A binder for LabA, the low amplitude and bright protein of Synechococcus elongatus, faces a problem of mixed chemistry. The site presents hydrophobic side chains on helices, bordered by acids, bases and polar loops. A partner has to cover the oily surface without stranding those polar groups away from water or a hydrogen-bonding partner.

The target sequence is: MAFRPSRLAIFIDGNNMFYAQQKNGWFFDPRRVLNYFANRPEIELVNAYWYTGLKDPQDQRGFRDALVSLGYTVRTKMLKEFHDESNGNRYFQRANLDIEIVIDMFNTVEQYDEIVLFSGDGDFERAIELLRAKQTHITVVSTDGMIARELRNATDRYIDLNDIRSFIEKTERPEPFVSAPVIAPA

The starting design, a three-helix minibinder of 66 residues, is: KHLTREDMEKIIRILEDLARRIGRENGIESPSSIAGWEFAEKMKTAFEKSPPDANISDILSWVRNN

Modelled complex:
């Protein structure tokens, strides 16, 4: 019997995940995320996407460059600025790249067998239901208190960020011997 | 796996619904001014002009890239 790897695509809703990380009080390392999900002989990583809104062209530049060097495709959207004339404060439109994520999911659907979506946004429910109908295995990563019930109910597998914290948490020192293969689910 | 014409119709509705909600969140009165609505309109046009046996995934890729 011939064995071939499952083809995996990862979609990270950067703005949604920023708030999840703030709520939890810790930040994940995008390199460790790739290792956790894809450093297994039964997995072939075919795409990793990071989506974020930008307040100006320099916003997050160092972080975006680091993501690209790790092999992420970074999708960005310039945010519209608003002024509250009553107090002079600047506001930006809410960063919502759901459309861009859904377009990429379906544009690349023939390239993968499974996805990991980092978002708790319920607006993905219909998209992942359609992907599941096309025999795609769906893993959603979010955190309790932020995961929409309808998204949790629609996915094949749900992972709370806190349950994998020790494997993906950003650290100040290199830990080259921390490996995802020991901890990857069967 | 292959996308069918029925799948394309569902994707269009998903994108239209997302565009409407994002428009409401940002105070935009017309979904046609949102990038997602524009993509959905391109998909509908390409879908309507395509032969019945056209590869739907190729149509989607063309719309994404143009």
């Amino acid at each position: 019997m011939a064995f071939r790897p499952s083809r995996l695509a990862i979609f990270i809703d950067g703005n949604n995940m920023f708030y999840a990380q703030q709520k939890n009080g810790w930040f994940f390392d995008p390199r460790r995320v790739l290792n956790y999900f894809a450093n297994r002989p039964e997995i072939e990583l075919v795409n990793a996407y990071w989506y974020t809104g930008l307040k100006d062209p320099q916003d997050q530049r160092g972080f975006r460059d680091a993501l690209v060097s790790l092999g992420y495709t970074v999708r960005t959207k310039m945010l519209k600025e608003f002024h509250d004339e009553s107090n002079g404060n600047r506001y930006f439109q809410r960063a919502n790249l759901d459309i861009e994520i859904v377009i990429d999911m379906f544009n690349t659907v023939e390239q993968y067998d499974e996805i990991v979506l980092f978002s708790g946004d319920g607006d993905f429910e219909r998209a992942i239901e359609l992907l599941r109908a096309k025999q795609t295995h769906i893993t959603v990563v979010s955190t309790d208190g932020m995961i929409a019930r309808e998204l949790r109910n629609a996915t094949d597998r749900y992972i709370d960020l806190n349950d994998i914290r020790s494997f993906i948490e950003k650290t100040e020192r290199p830990e080259p011997f921390v490996s995802a293969p020991v901890i990857a689910p069967a | 796996k292959h996308l069918t014409r029925e799948d394309m119709e569902k994707i269009i509705r998903i994108l239209e619904d997302l565009a409407r909600r994002i428009g409401r969140e940002n105070g935009i009165e017309s979904p046609s001014s949102i990038a997602g609505w524009e993509f959905a309109e391109k998909m509908k046009t390409a879908f309507e002009k395509s032969p019945p046996d056209a590869n739907i995934s190729d149509i989607l890729s063309w719309v994404r890239n143009n």

All structures and effects on binding described here are inferred by computation, not observed in experiments. Each round mutates the template, meaning the best design so far, and is judged against it. Mutations always belong to the binder, and any residue numbered above 66 belongs to the target.

## Round 1: K1N/I14W/D17E

In the template, Lys1 rests against the target's Val109 and Lys134 and hydrogen-bonds to Thr136 and the Tyr112 backbone. Ile14 touches Arg126, with which Asp17 forms a salt bridge.

Predicted binding is far weaker, and the template stays. The variant cannot be placed reliably on the target, so there are no contacts to show which mutation is responsible.

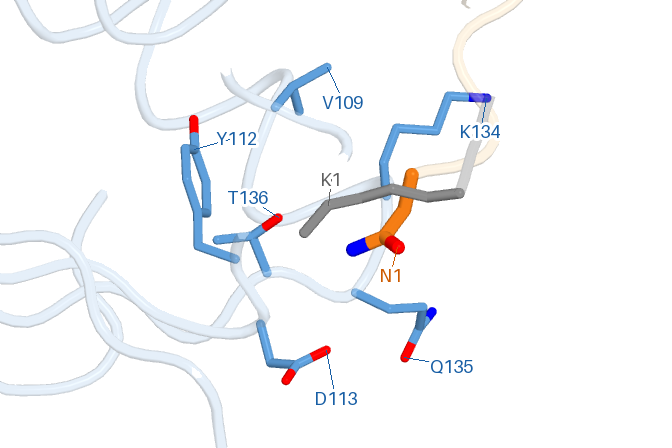
K1N is shown with the old side chain in gray, the new one in orange, and target residues including Val109, Tyr112, Lys134 and Thr136 in blue. The close-ups each come from a single predicted structure, whose polar contacts are dashed; some don't hold up in repeat predictions, and the text doesn't count them.

## Round 2: H2E/L15F/R64N

His2 hydrogen-bonds to the target's Glu110 and Lys134, and Leu15 touches Val102 and Ile103. Arg64 contacts Ile103 and pairs with Asp104, close to the like charge of Arg75.

Predicted binding hardly changes, so the mutations are dropped. Phe15 additionally reaches Ile99 and Phe106, Glu2 loses the Glu110 bond, and Asn64 bonds to Asn107. Gains and losses may cancel.

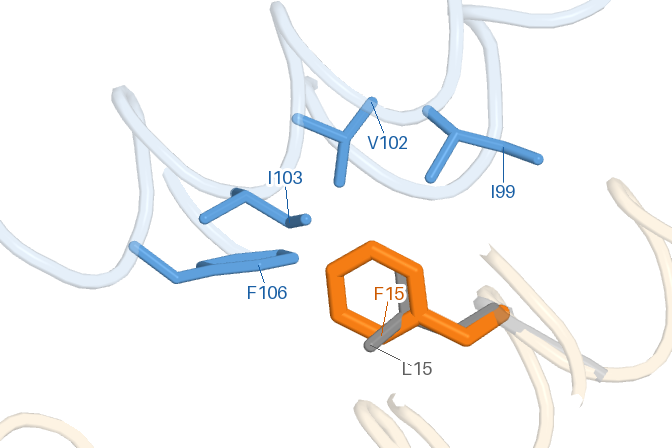
L15F is shown with target Ile99, Val102, Ile103 and Phe106.

## Round 3: K1H/R64D

These mutations replace Lys1, bonded to the target's Tyr112 and Thr136, and Arg64, paired with Asp104.

The variant ties by the score and is not kept. His1 preserves both hydrogen bonds, while Asp64 makes no lasting contact. The Arg64 salt bridge may be worth little, perhaps because repulsion from Arg75 offsets it.

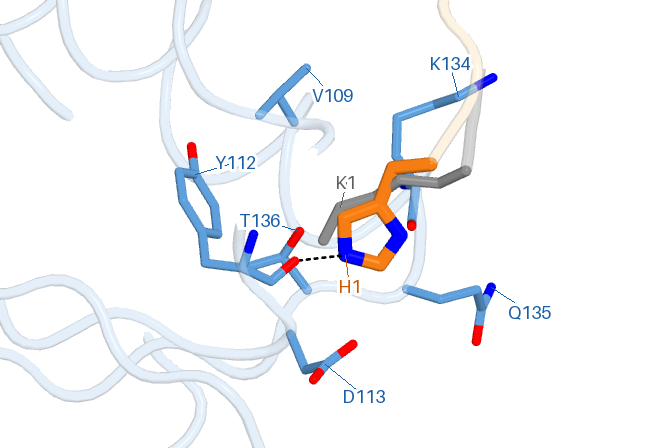
K1H is shown with target Val109, Tyr112, Lys134, Gln135 and Thr136.

## Round 4: H2Y/K10I/I11M

His2 bonds to the target's Glu110, Lys10 leans on Leu130, and Ile11 touches both Leu130 and Phe106.

The combination is expected neither to help nor to hurt, and the template stands. Tyr2 gives up the Glu110 bond, but Ile10 and Met11 keep their predecessors' partners. This patch apparently accepts more than one nonpolar shape.

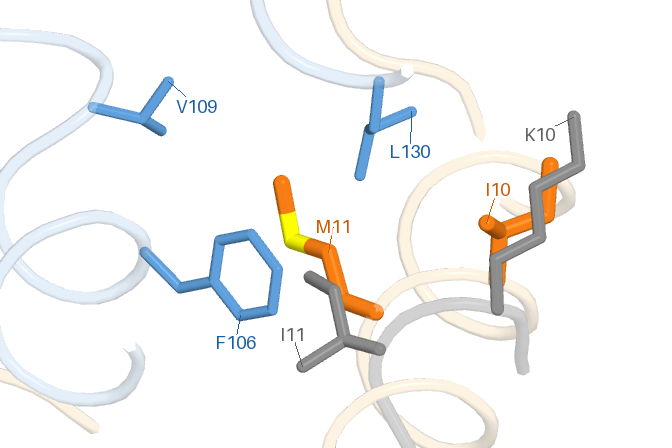
I11M and K10I are shown with target Phe106, Val109 and Leu130.

## Round 5: L3M/A19L/G36L

Leu3, in the opening loop, touches the target's Val109. Ala19 in helix 1 and Gly36 in helix 2 only graze Ile99.

This set is predicted to weaken binding and is discarded. Met3 adds Phe106 and Lys134, Leu19 meets Ile99, and Leu36 meets Asn96, but the binder's Leu18 leaves Val102 and Ile22 leaves Ile99. The added bulk may displace existing packing.

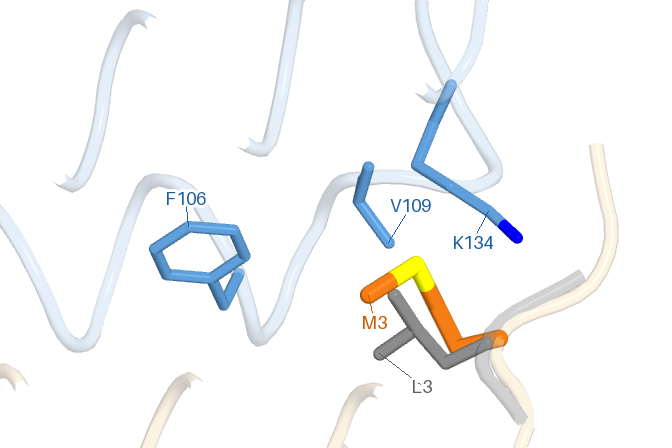
L3M is shown with target Phe106, Val109 and Lys134.

## Round 6: D7Y/L15I/I22L

Along helix 1, Asp7 forms a salt bridge with the target's Lys134, Leu15 touches Val102 and Ile103, and Ile22 touches Asn96 and Ile99.

Predicted binding is about the same, leaving the template in place. The binder shifts, and Tyr7 lies against Leu130 and Lys134 while bonding to the Leu130 backbone, which may compensate for the lost ion pair. Ile15 keeps both partners, and Leu22 keeps only Ile99.

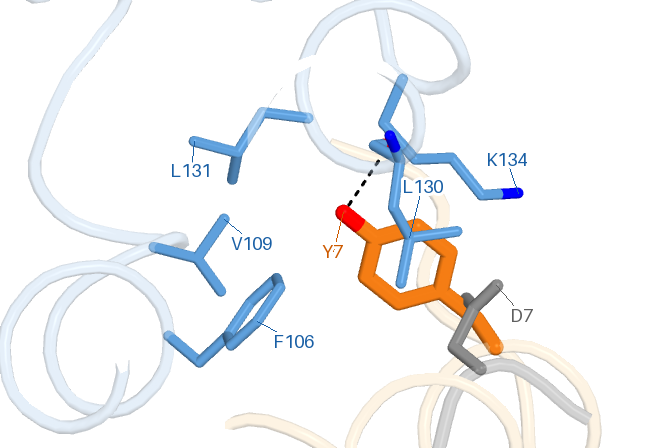
D7Y is shown with target Phe106, Val109, Leu130 and Lys134.

## Round 7: K1Y/F39Y/L60I

Lys1 bonds to the target's Tyr112 and Thr136. Phe39 in helix 2 covers Ile103, and Leu60 in helix 3 touches Phe106.

The variant is inferior by the score and is set aside. Tyr39 adds Ile99, Ile60 moves to Ile103 and Asn107, and Tyr1 contacts only Lys134. Losing the hydrogen bonds that histidine preserved at position 1 may contribute, although no mutation is tested alone.

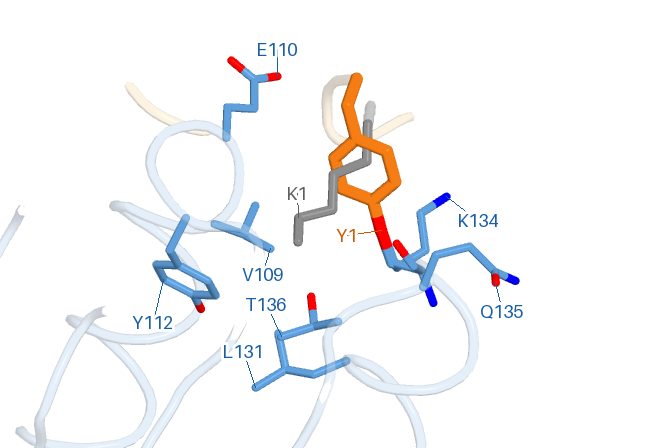
K1Y is shown with target Val109, Tyr112, Lys134 and Thr136.

## Round 8: D7L/I22Q/G36L

Asp7 pairs with the target's Lys134, Ile22 rests on Asn96 and Ile99, and Gly36 scarcely reaches Ile99.

Together the mutations are expected to hurt, and none is kept. In a shifted pose, Leu7 turns to Phe106 and Leu130, Gln22 bonds to Asn96 and Asp123, and Leu36 presses on Asn96 and Ile99. G36L again accompanies a setback, suggesting limited room there.

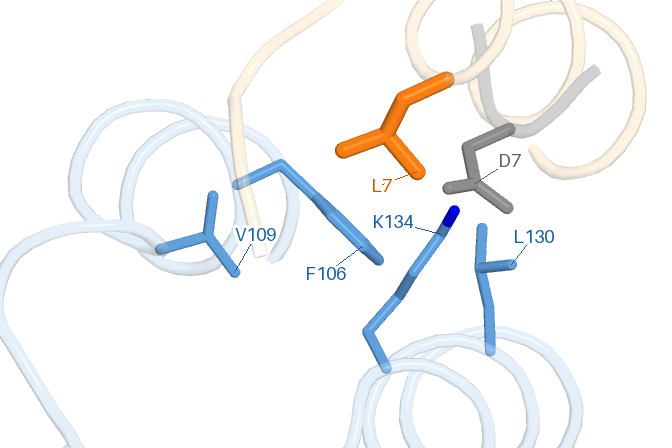
D7L is shown with target Phe106, Val109, Leu130 and Lys134.

## Round 9: D7W/D17Y/S57N

All three original residues have charged target partners: Asp7 has Lys134, Asp17 has Arg126, and Ser57 has Glu110.

The variant is expected to be a weaker binder, so the template remains. Trp7 spreads over Phe106, Val109, Leu130 and Lys134, Tyr17 bonds to Asp123, and Asn57 to Asn107. These contacts may not repay the loss of both salt bridges and a shift that takes the binder's Phe39 off Ile103.

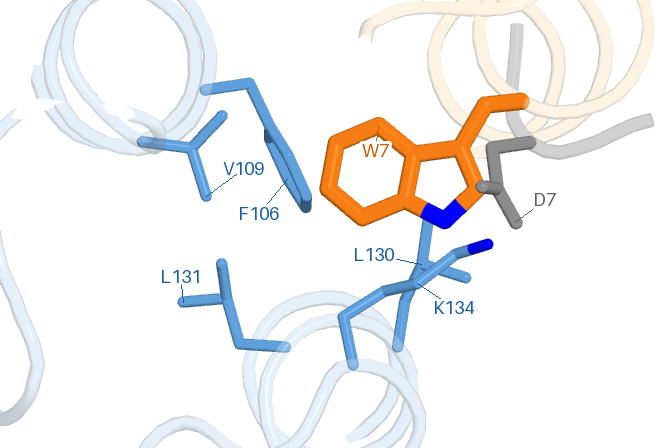
D7W is shown with target Phe106, Val109, Leu130 and Lys134.

## Round 10: F39W/S61N

Phe39 lies on the target's Ile103, and Ser61 bonds to Asn107 through both side chain and backbone.

The score registers no clear difference, and the pair is dropped. Trp39 extends to Ile99, while Asn61 bonds to Asn107 without the backbone link. A larger ring appears tolerable here, with no evident net benefit.

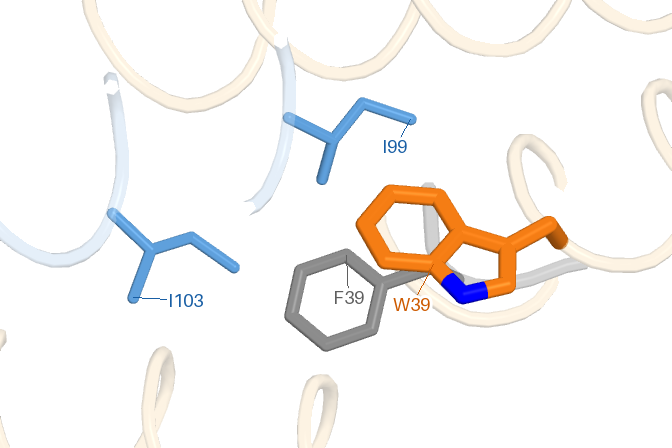
F39W is shown with target Ile99 and Ile103, with the old binder overlaid on the new pose.

## Round 11: S57N/R64L

In helix 3, Ser57 bonds to the target's Glu110, while Arg64 touches Ile103 and pairs with Asp104 near Arg75.

Predicted binding holds level, and the template is unchanged. Asn57 maintains the Glu110 bond, and Leu64 touches Ile103 and Asn107. Again, removing an attraction and a repulsion together seems to cost little.

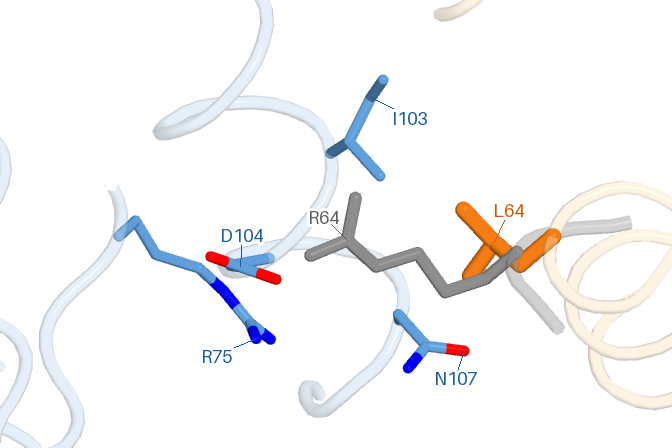
R64L is shown with target Arg75, Ile103, Asp104 and Asn107.

## Round 12: N26Q/S32D

Asn26 in helix 1 only brushes the target's loop residues Gln93 and Arg94. Ser32 in helix 2 has no consistent partner.

Predicted binding is stronger, and this variant becomes the template. Gln26 bonds to the Arg94 backbone, while Asp32 forms a salt bridge with Lys77 and a hydrogen bond with Gln93. The longer amide and new carboxylate plausibly engage an underused polar edge, though their contributions cannot be separated.

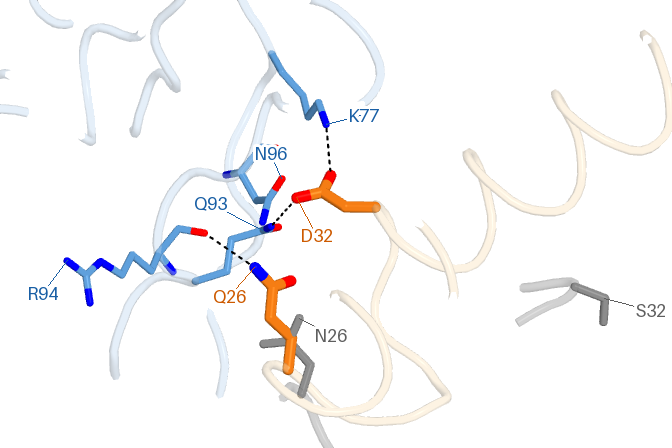
S32D and N26Q are shown with target Lys77, Gln93, Arg94 and Asn96, with the old binder overlaid on the new pose.

## Round 13: L18I/F39T/S61D

Leu18 sits among the target's Asp98, Ile99, Val102 and Asp123. Phe39 touches Ile103, and Ser61 bonds to Asn107.

The trio is predicted to strengthen binding and is carried forward. Ile18 releases Val102, Thr39 meets Ile99, and Asp61 still bonds to Asn107. Elsewhere, the binder's Leu3 gains Phe106 and Leu15 gains Ile103. The new shapes may let the whole face settle better, but the contacts offer no single cause.

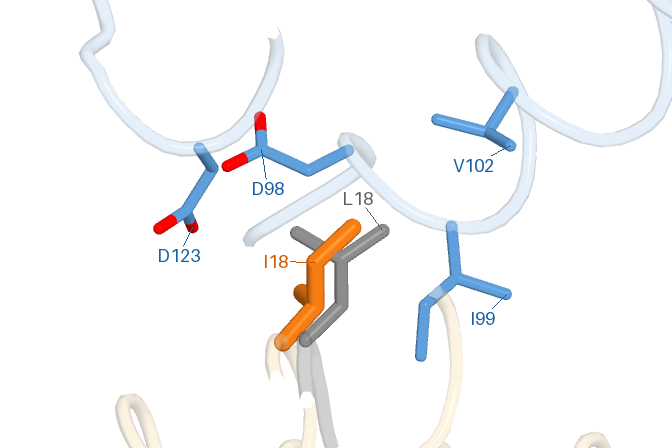
L18I is shown with target Asp98, Ile99, Val102 and Asp123.

## Round 14: L15S/R21K/A35E

Leu15 now touches the target's Ile99, Val102 and Ile103. Arg21 pairs with Asp123, and Ala35 makes no persistent contact.

The variant is expected to bind about equally well and is not adopted. Ser15 retains only Ile99, and Lys21 preserves the salt bridge. Glu35 pairs with Lys77, but it lies near Glu100 and the binder's Asp32 loses its own bridge to Lys77, so one ion pair may simply replace another.

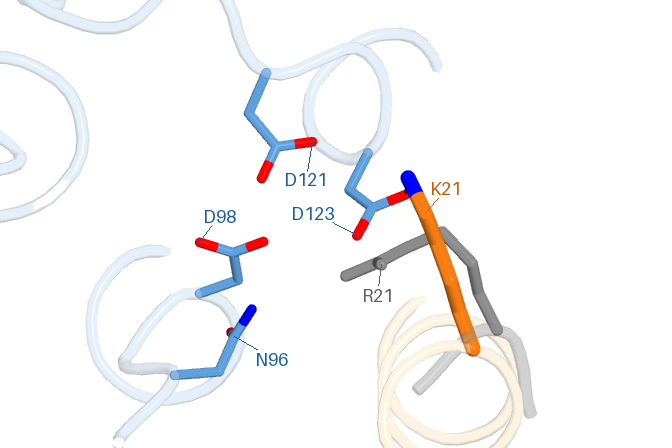
R21K is shown with target Asn96, Asp98, Asp121 and Asp123.

## Round 15: I18Y/A19Y

Ile18 contacts the target's Asp98, Ile99 and Asp123, while Ala19 just skims Ile99.

Little changes by the score, so the template stays. Tyr18 adds Val102 and a bond to the Asp123 backbone, whereas Tyr19 remains marginal. Loss of the bridge between the binder's Asp32 and Lys77 may offset the gains.

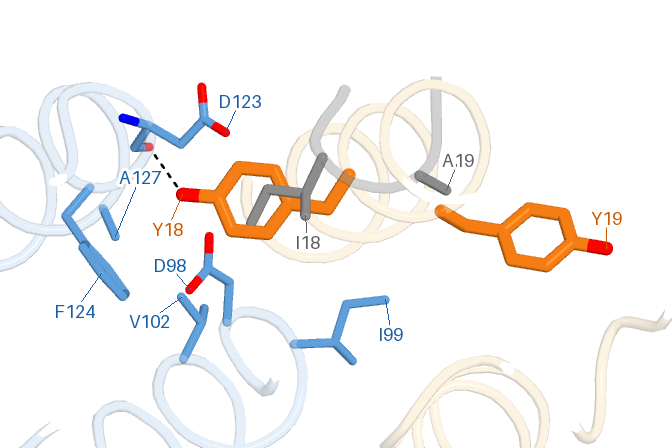
I18Y and A19Y are shown with target Asp98, Ile99, Val102 and Asp123.

## Round 16: L15A/D32S/I56F

Leu15 covers the target's Ile99, Val102 and Ile103. Asp32 pairs with Lys77, touches Ala95 and bonds to the Asn96 backbone. Ile56 in helix 3 has no regular partner.

The variant is slightly superior by the score and becomes the template. Ala15 keeps only Ile99 and Ser32 nearly disengages, but Phe56 reaches Phe106 and Asn107. The new aromatic contact, or a closer fit around the small alanine, may outweigh the losses.

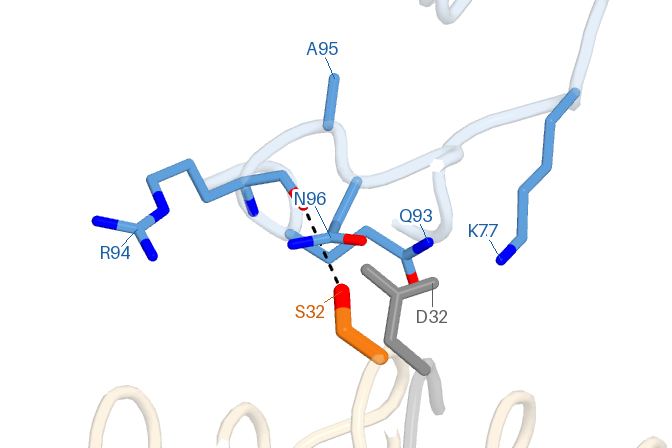
D32S is shown with target Lys77, Gln93, Arg94, Ala95 and Asn96.

## Round 17: S32D/A40V

In helix 2, Ser32 makes only glancing contact with the target's Gln93 and Arg94, and Ala40 has no stable contact.

The pair is expected to help, and both mutations are kept. Asp32 nestles against Leu79, Ala95 and Asn96 and bonds to the Asn96 backbone. Val40 merely grazes Ile99, and the binder's Phe56 loses its contacts. Aspartate seems the likelier contributor, as it also accompanies the gain in round 12, but an indirect effect of valine remains possible.

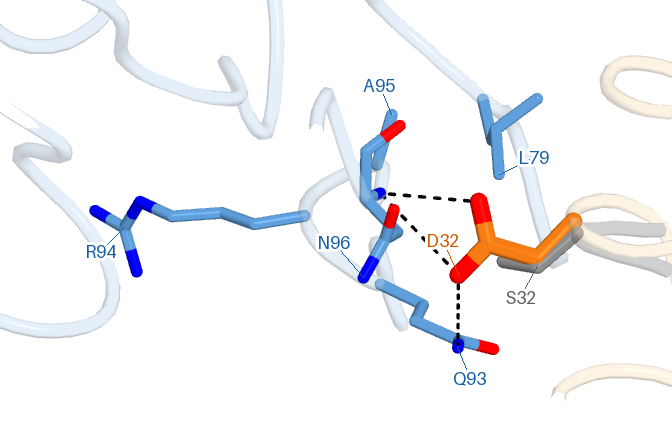
S32D is shown with target Leu79, Gln93, Arg94, Ala95 and Asn96.

## Round 18: I18M/L60H

Ile18 touches the target's Asp98, Ile99 and Asp123, and Leu60 lies against Phe106 and Asn107.

Predicted binding is much weaker, and neither mutation is kept. Met18 adds Val102 and Phe124, while His60 exchanges Phe106 for Ile103. Since position 18 accommodates even tyrosine, suspicion falls on the loss of leucine's nonpolar shape at position 60, although methionine cannot be cleared.

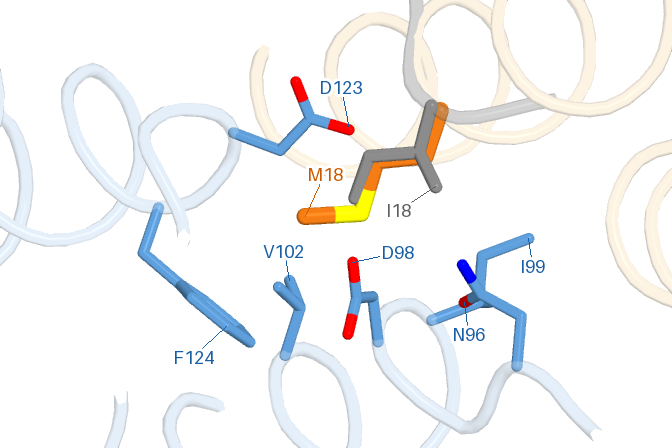
I18M is shown with target Asp98, Ile99, Val102, Asp123 and Phe124.

## The resulting design

The best design overall comes from round 17. It carries L15A/L18I/N26Q/S32D/F39T/A40V/I56F/S61D, and its predicted binding is far stronger than that of the starting design.

Its sequence is: KHLTREDMEKIIRIAEDIARRIGREQGIESPDSIAGWETVEKMKTAFEKSPPDANFSDILDWVRNN

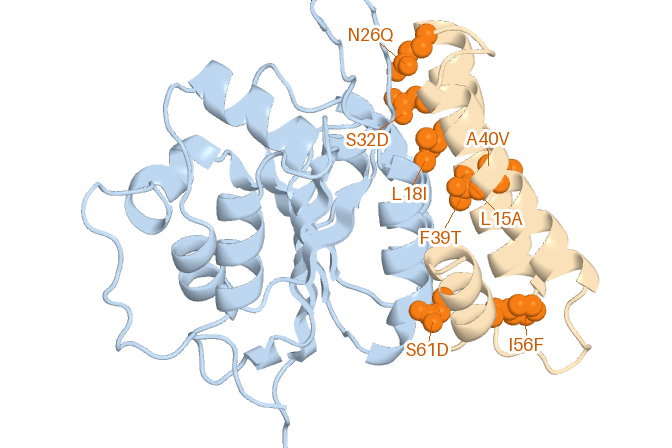
The final complex is shown with the target in pale blue, the binder in pale orange, and side chains that differ from the start as orange spheres.

The predictions favor a nonpolar center of moderate bulk. Binder residues Leu3, Ile11, Ile14, Ala15, Ile18, Met43 and Leu60 together cover the target's Ile99, Val102, Ile103, Phe106, Val109 and Leu130. Positions 15 and 39 accept both large and small side chains, and alanine and threonine suffice.

Around this center, they favor matched polar groups. At one end, the binder's Lys1 hydrogen-bonds to Tyr112 and Thr136, a role histidine can also fill, and Asp7 pairs with Lys134. At the other, a positive side chain at position 21 meets Asp123, while Gln26 and Asp32 engage the target loop from Gln93 to Asn96. Binder positions 2 and 64 appear permissive.

The predictions disfavor variants that put leucine at position 36, replace Leu60 or Asp17, or put asparagine or tyrosine at position 1, and bulky hydrophobic residues at position 7 come with a shifted pose and no gain. These cautions all rest on grouped mutations. Overall, the modelled interface favors compact packing and a well-paired polar rim over side chains enlarged to touch more surface.